The starting design is a 79-residue minibinder against MJ0858, an uncharacterized protein from Methanocaldococcus jannaschii.

Target sequence: MNDKNVEFVATLISILTVKEALNSEMENFVKVRAAIDKRELKDDDKVAIFNINSTTSYQVFFIDKDTNIEELKEEFKKMNVRINYDSEQVLKRYIERLRIQNNSKPISNNNKQ

Starting design: SPFNIGGAKAIALVQKEPGATDEAVDILFDYAEAKTKKEKVAVIKKLKPKDKKFVLRVLGKYVKKNSYIKKMYDIIKAN

In silico complex, binder last:
């Protein structure tokens, strides 16, 4: 049932801070994604930038330590796009790095047992 | 920027190669995120000799195909 249309493949080309992305050709893509996600832009937040089928088409997603890759894959699937496997693995490791970095931070909680 | 087109590709190639260590891959992420050549050199000097040989072997296959990978390869080999 699903389409016989050309399958589109997303390739991860960059991970930038919001600050960097807003000062690049990706500015409008970041602002559109923020509007879709109803998200406040914070300079130190990260965005993953994907190129679609080696064209001039791009997709941008916010990422952090809590990003669920399977949910991201479903967003691409709605657009008839799959994530390049190698790109998926790089992104998975990057997110895991963020989790490791966060787990090394002190947790301040003085009022509970 | 933390990454450019070549940085993500270089990491993908190394990460998928059997025998890649998490430490080596993480150093390549640090390399891609470093803003200056001086910082990039400092990062890659953290590669243990075994990991350095591994990374050079993998990236060496692609130096004629990708200019970012060639630059990265040359910096790692020289340091």
């Amino acid at each position: 049932m699903n389409d016989k249309n050309v399958e589109f493949v997303a390739t991860l080309i960059s991970i930038l801070t919001v600050k960097e992305a807003l000062n690049s050709e990706m500015e409008n893509f970041v602002k559109v994604r923020a509007a879709i996600d109803k998200r406040e832009l914070k300079d130190d937040d990260k965005v993953a930038i994907f190129n679609i089928n080696s064209t001039t088409s791009y997709q941008v997603f916010f990422i952090d330590k809590d990003t669920n890759i399977e949910e991201l894959k479903e967003e691409f699937k709605k657009m008839n796009v799959r994530i390049n496997y190698d790109s998926e693995q790089v992104l998975k490791r990057y997110i895991e790095r963020l989790r490791i970095q966060n787990n090394s931070k002190p947790i301040s909680n003085n009022n509970k047992q | 920027s933390p990454f450019n087109i070549g940085g993500a590709k270089a990491i993908a190639l190394v990460q998928k190669e059997p025998g890649a260590t998490d430490e080596a891959v993480d150093i390549l992420f640090d390399y891609a995120e470093a803003k200056t050549k001086k910082e990039k050199v400092a990062v890659i000097k953290k590669l243990k000799p075994k990991d350095k040989k591994f990374v050079l072997r993998v990236l060496g296959k692609y130096v004629k195909k990708n200019s970012y990978i060639k630059k990265m390869y040359d910096i790692i080999k020289a340091n």

All structures and binding effects described here are computed rather than measured.

Binder residues F3, I5 and A8 lie along the target strand L12 to I15. The binder's first helix sets I11, Q15 and K16 against a target helix, at V90, Q89 and D86 respectively. Its second helix rests F29 on target V90, R93, Y94 and R97, and surrounds those arginines with the acidic D22, D26, D30 and E33. Each variant is compared with the reference, the best design so far.

## Variant 1

What does I11W do in the first helix?

Result: It is predicted to diminish binding. Isoleucine touches target V90, while tryptophan also reaches D86 and S87. The pose shifts and binder I5 and A8 leave target I13, suggesting that the ring is too bulky here.

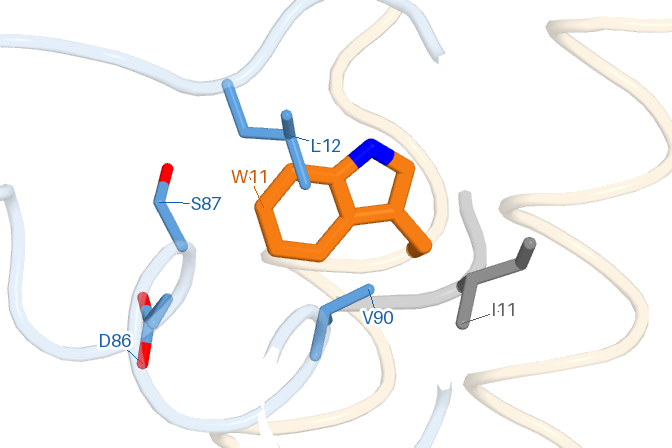
I11W, with the old side chain gray, the new one orange and target L12, D86, S87 and V90 blue. Each close-up shows one of several predicted models, with close polar atoms joined by dashes; a bond that most other predictions lack is treated as absent in the text.

## Variant 2

How does the neighbouring replacement A12M fare?

Result: Affinity is expected to fall. Alanine only grazes target D86 and V90, whereas methionine lies against Y85, D86 and Q89. The binder shifts, perhaps to make room, and its I5, A8 and I11 lose hydrophobic contacts.

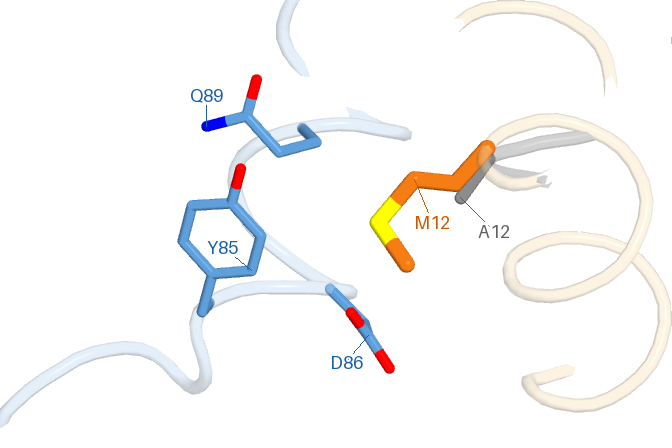
A12M near target Y85, D86 and Q89, with the old binder overlaid on the new pose.

## Variant 3

What follows from N4Q+Q15D+D22T?

Result: This variant is predicted to bind more weakly. Binder position 15 trades a hydrogen bond to the target's Q89 backbone for a salt bridge with R93, but T22 hardly reaches that arginine and D26 loses its bridge to it. Loop position 4 stays peripheral.

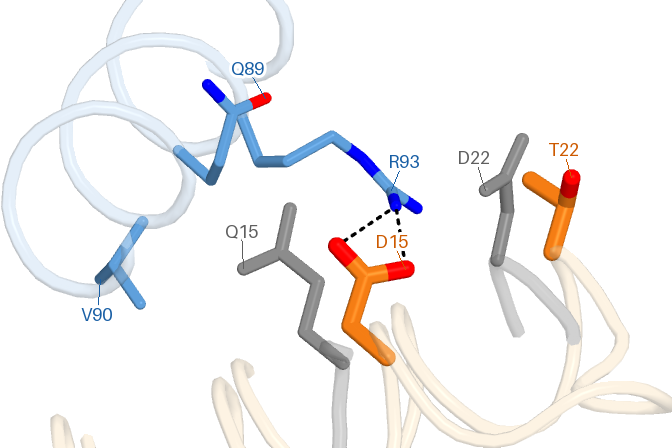
Q15D+D22T with target Q89, V90 and R93.

## Variant 4

Does I11L+Q15M alter binding?

Result: Predicted binding is about the same. Leucine keeps the contact with target V90. Methionine gives up the Q89 hydrogen bond but settles against V90 and R93, and new hydrogen bonds from binder S1 and N4 to the target strand may help compensate.

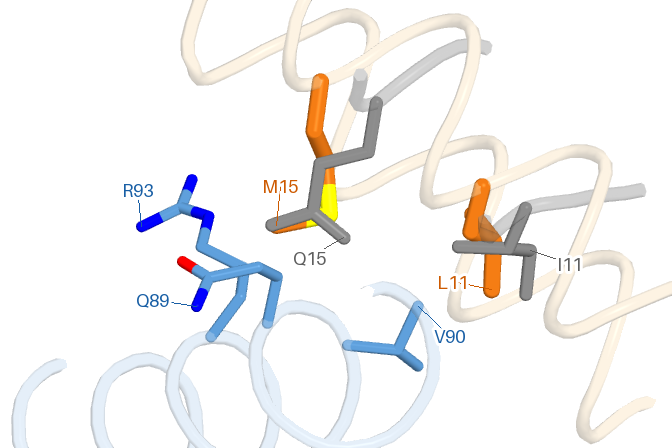
I11L+Q15M with target Q89, V90 and R93.

## Variant 5

What does D22Y+D26V do in the second helix?

Result: It is expected to reduce affinity sharply. Both aspartates contact target R93, and D26 also pairs with R97. The variant cannot be placed reliably, so lost charge pairing is only a plausible explanation.

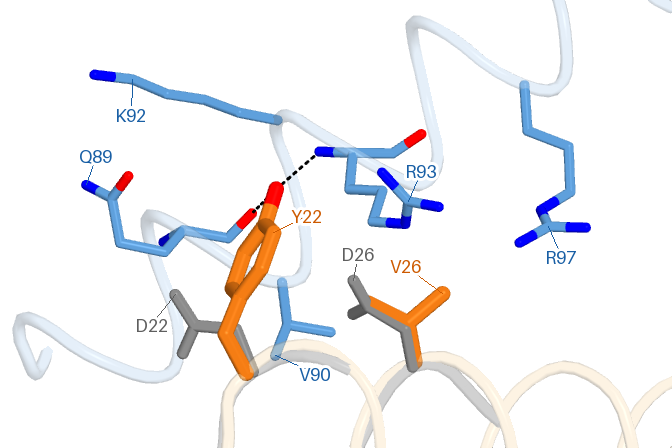
D22Y+D26V near target Q89, V90, K92, R93 and R97, with the old binder overlaid on the new pose.

## Variant 6

How does Q15M+D22P+E33Q compare?

Result: Weaker binding is predicted. Binder M15 lies against target Q89, V90 and R93, and P22 hydrogen-bonds to R93 through its backbone. Q33 loses target Y94 and holds R97 by a hydrogen bond instead of a salt bridge. Removing two acids beside arginines may be the cost.

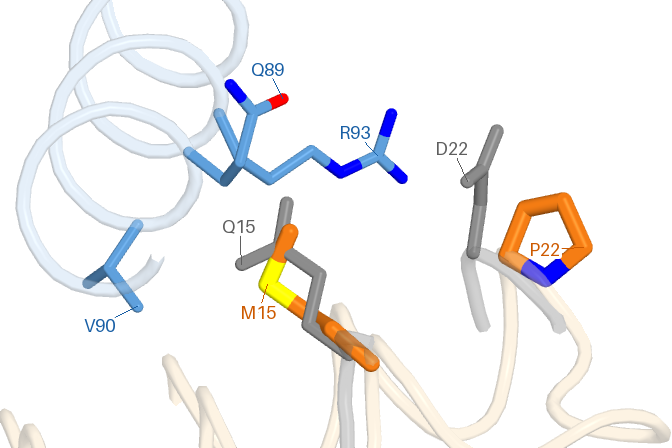
Q15M+D22P with target Q89, V90 and R93.

## Variant 7

What is the effect of T36S?

Result: Expected affinity is essentially unchanged. Neither side chain at this loop position makes lasting contact with the target, and the starting design remains the reference.

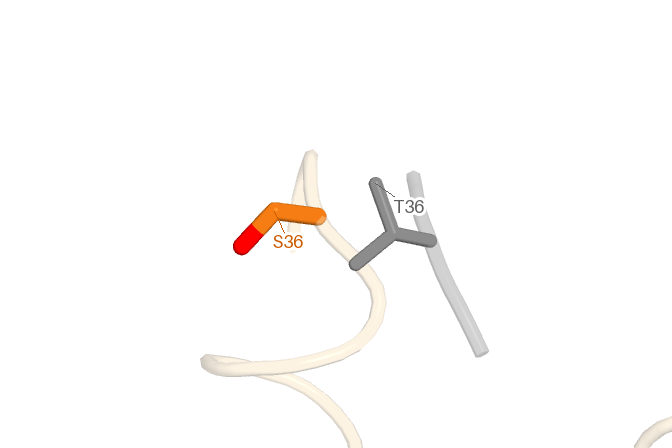
T36S, with no target residue close enough to draw.

## Variant 8

What does A8P+K9E do in the first helix?

Result: The pair is predicted to boost binding greatly and is carried into the reference. Proline keeps alanine's contacts with target L12 and I13 and adds S14; its rigid ring may fit snugly against the strand. Position 9 has no stable target contact either way. Binder Q15 gains a hydrogen bond to the target's V90 backbone and D22 a salt bridge with R93, although D26 loses its bridge to R97.

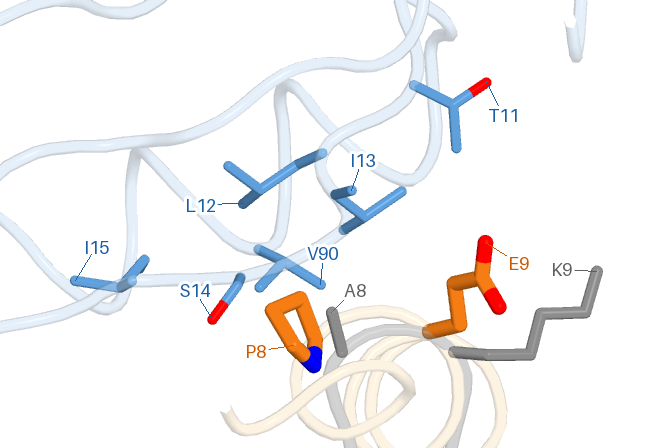
A8P+K9E with target T11 to I15 and V90.

## Variant 9

How does Q15M+D26N+K50D fare?

Result: It is predicted to bind more weakly. Methionine cannot reproduce glutamine's hydrogen bonds to the target backbone at Q89 and V90, and N26 reduces a salt bridge with target R93 to a hydrogen bond. Either loss could matter; binder position 50 is off the interface.

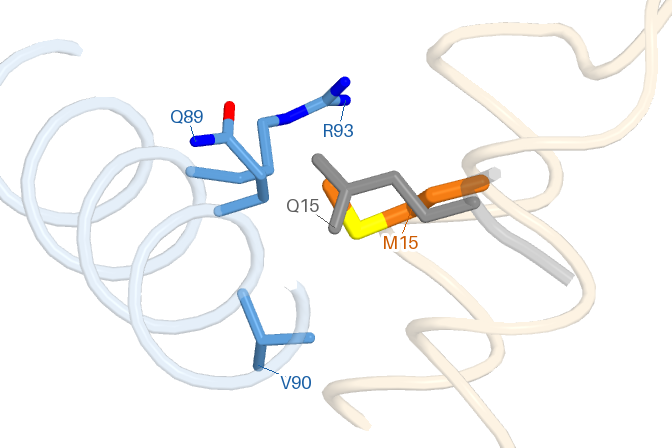
Q15M with target Q89, V90 and R93.

## Variant 10

What follows from P2N+F54L+K65E, in the opening loop and fourth helix?

Result: Together they are expected to enhance affinity, and this becomes the reference. None touches the target consistently, before or after. Binder K16 nestles closer to target D86, but the contacts do not really explain the gain.

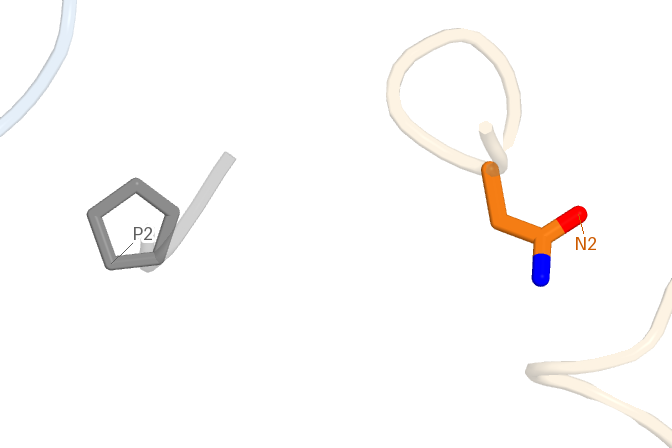
P2N, with the old binder overlaid on the new pose and no target residue nearby.

## Variant 11

What does P8N+A12L do?

Result: Binding is predicted to be much weaker. In the reference, P8 sits on the target strand and A12 on target D86; the variant has no dependable pose. Losing the ring or crowding position 12 could each contribute.

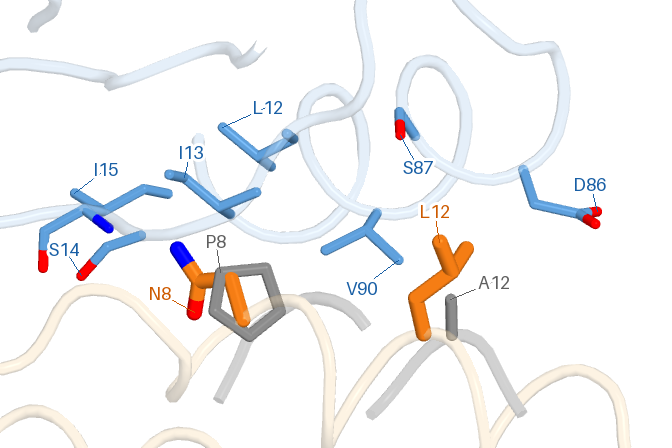
P8N+A12L with target L12 to I15, D86, S87 and V90.

## Variant 12

D26E lengthens an acid by one carbon. What happens?

Result: It is predicted to diminish binding severely. Glutamate forms salt bridges with target R93 and R97, where aspartate bridges only R93. However, binder Q15 loses its bond to target V90, and D22 no longer rests against R93. The extra reach may displace neighbouring contacts.

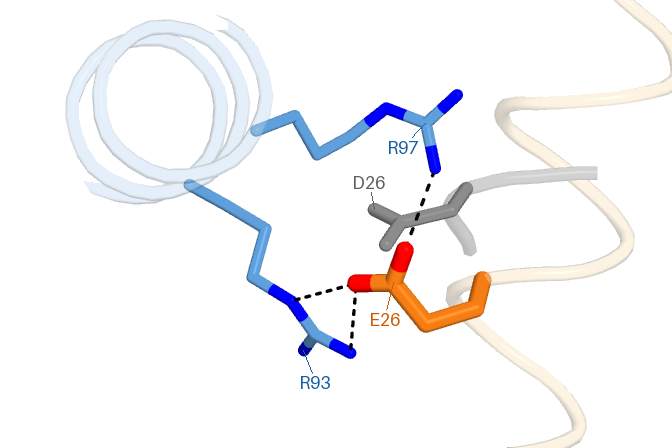
D26E with target R93 and R97.

## Variant 13

How does P8A+I11L compare?

Result: A large drop in affinity is expected. Leucine makes fuller contact with target V90, but alanine loses S14, and binder E33 no longer lies against target Y94. Since L11 is tolerated in variant 4, suspicion falls on removing the proline.

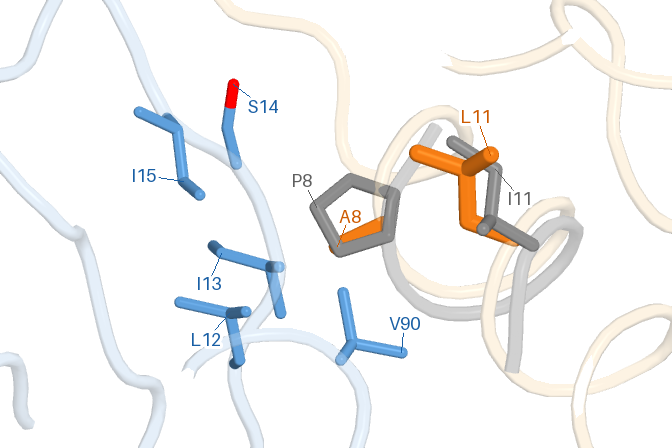
P8A+I11L with target L12 to I15 and V90.

## Variant 14

What about P8A+Q15M?

Result: It is predicted to bind far more weakly. Alanine loses target I13, and methionine forfeits the hydrogen bonds to Q89 and V90. Binder E9 is still present, which again points toward proline's importance, though no variant changes position 8 alone.

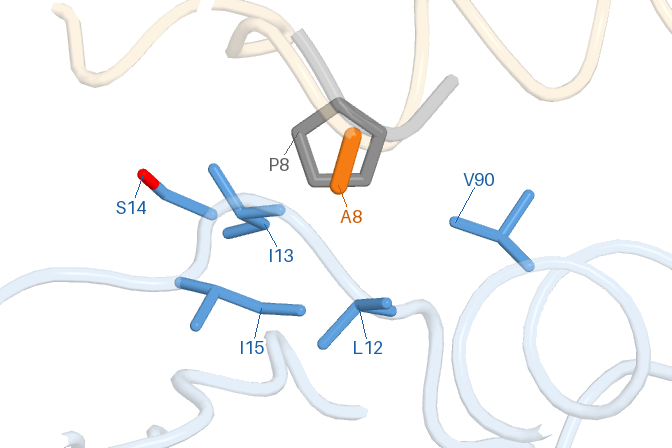
P8A with target L12 to I15 and V90.

## Variant 15

What does E33R do in the second helix?

Result: It is expected to reduce affinity greatly. Glutamate bridges target K46 and R97 and hydrogen-bonds to Y94. With arginine, no trustworthy placement emerges, probably because a positive charge now faces two others.

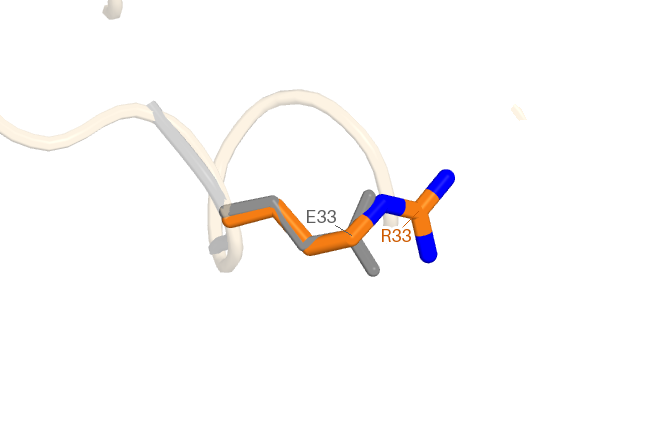
E33R, with the old binder overlaid on the new pose and no target residue nearby.

## Variant 16

How does K16N+D26Y fare?

Result: Much weaker binding is predicted. Asparagine holds target D86 by a hydrogen bond in place of a salt bridge. Tyrosine touches target R93, R97 and I100 and bonds to E96, but loses the R93 salt bridge. Broader contact apparently cannot replace the two charge pairs.

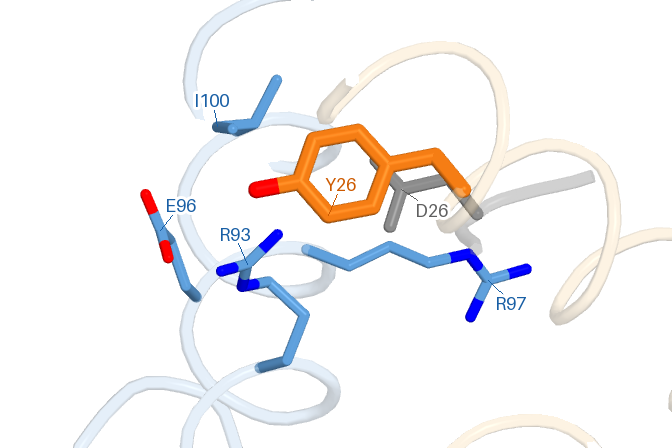
D26Y with target R93, E96, R97 and I100.

## Variant 17

What does I5A do in the opening loop?

Result: The variant is predicted to bind slightly more tightly and becomes the reference. Isoleucine has no persistent contact by this stage, while alanine brushes target I13 and S14. The smaller side chain may let the loop settle, as binder F3 gains a backbone hydrogen bond to target S14 and contact with E25.

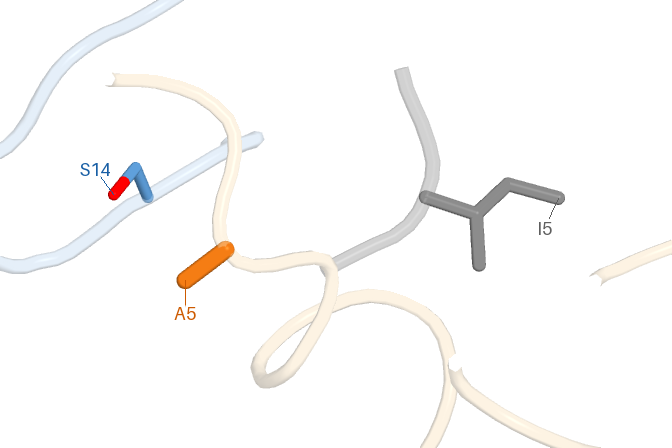
I5A near target S14, with the old binder overlaid on the new pose.

## What this target wants

The best design carries P2N+I5A+A8P+K9E+F54L+K65E and is predicted to bind far more tightly than the start.

Final design: SNFNAGGPEAIALVQKEPGATDEAVDILFDYAEAKTKKEKVAVIKKLKPKDKKLVLRVLGKYVKENSYIKKMYDIIKAN

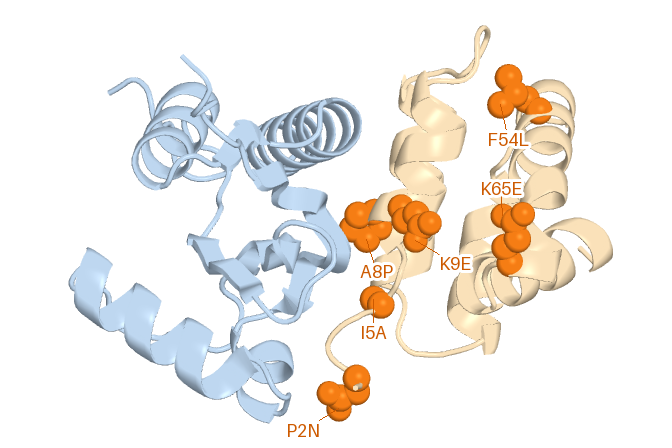
The final complex, with the target pale blue, the binder pale orange and side chains changed from the start as orange spheres.

The predictions favor proline at binder position 8, against target L12 to S14, and slightly prefer alanine to isoleucine at 5. Two aromatic residues, neither varied here, supply broad contact: F3 with target I13, E25, M26, I49 and Y58, and F29 with the target helix.

They also favor complementary charge: binder K16 opposite target D86, and the acids D22, D26, D30 and E33 facing target R93, R97 and K46. Binder K35 adds a salt bridge with target E20. Position 26 does best as the short aspartate, and Q15 suits the target backbone at Q89 and V90, although methionine is tolerated in one combination.

The predictions argue against tryptophan at 11, large side chains at 12, a positive charge at 33, and combinations that remove P8 or neutralize the acidic patch, even when they create new contacts.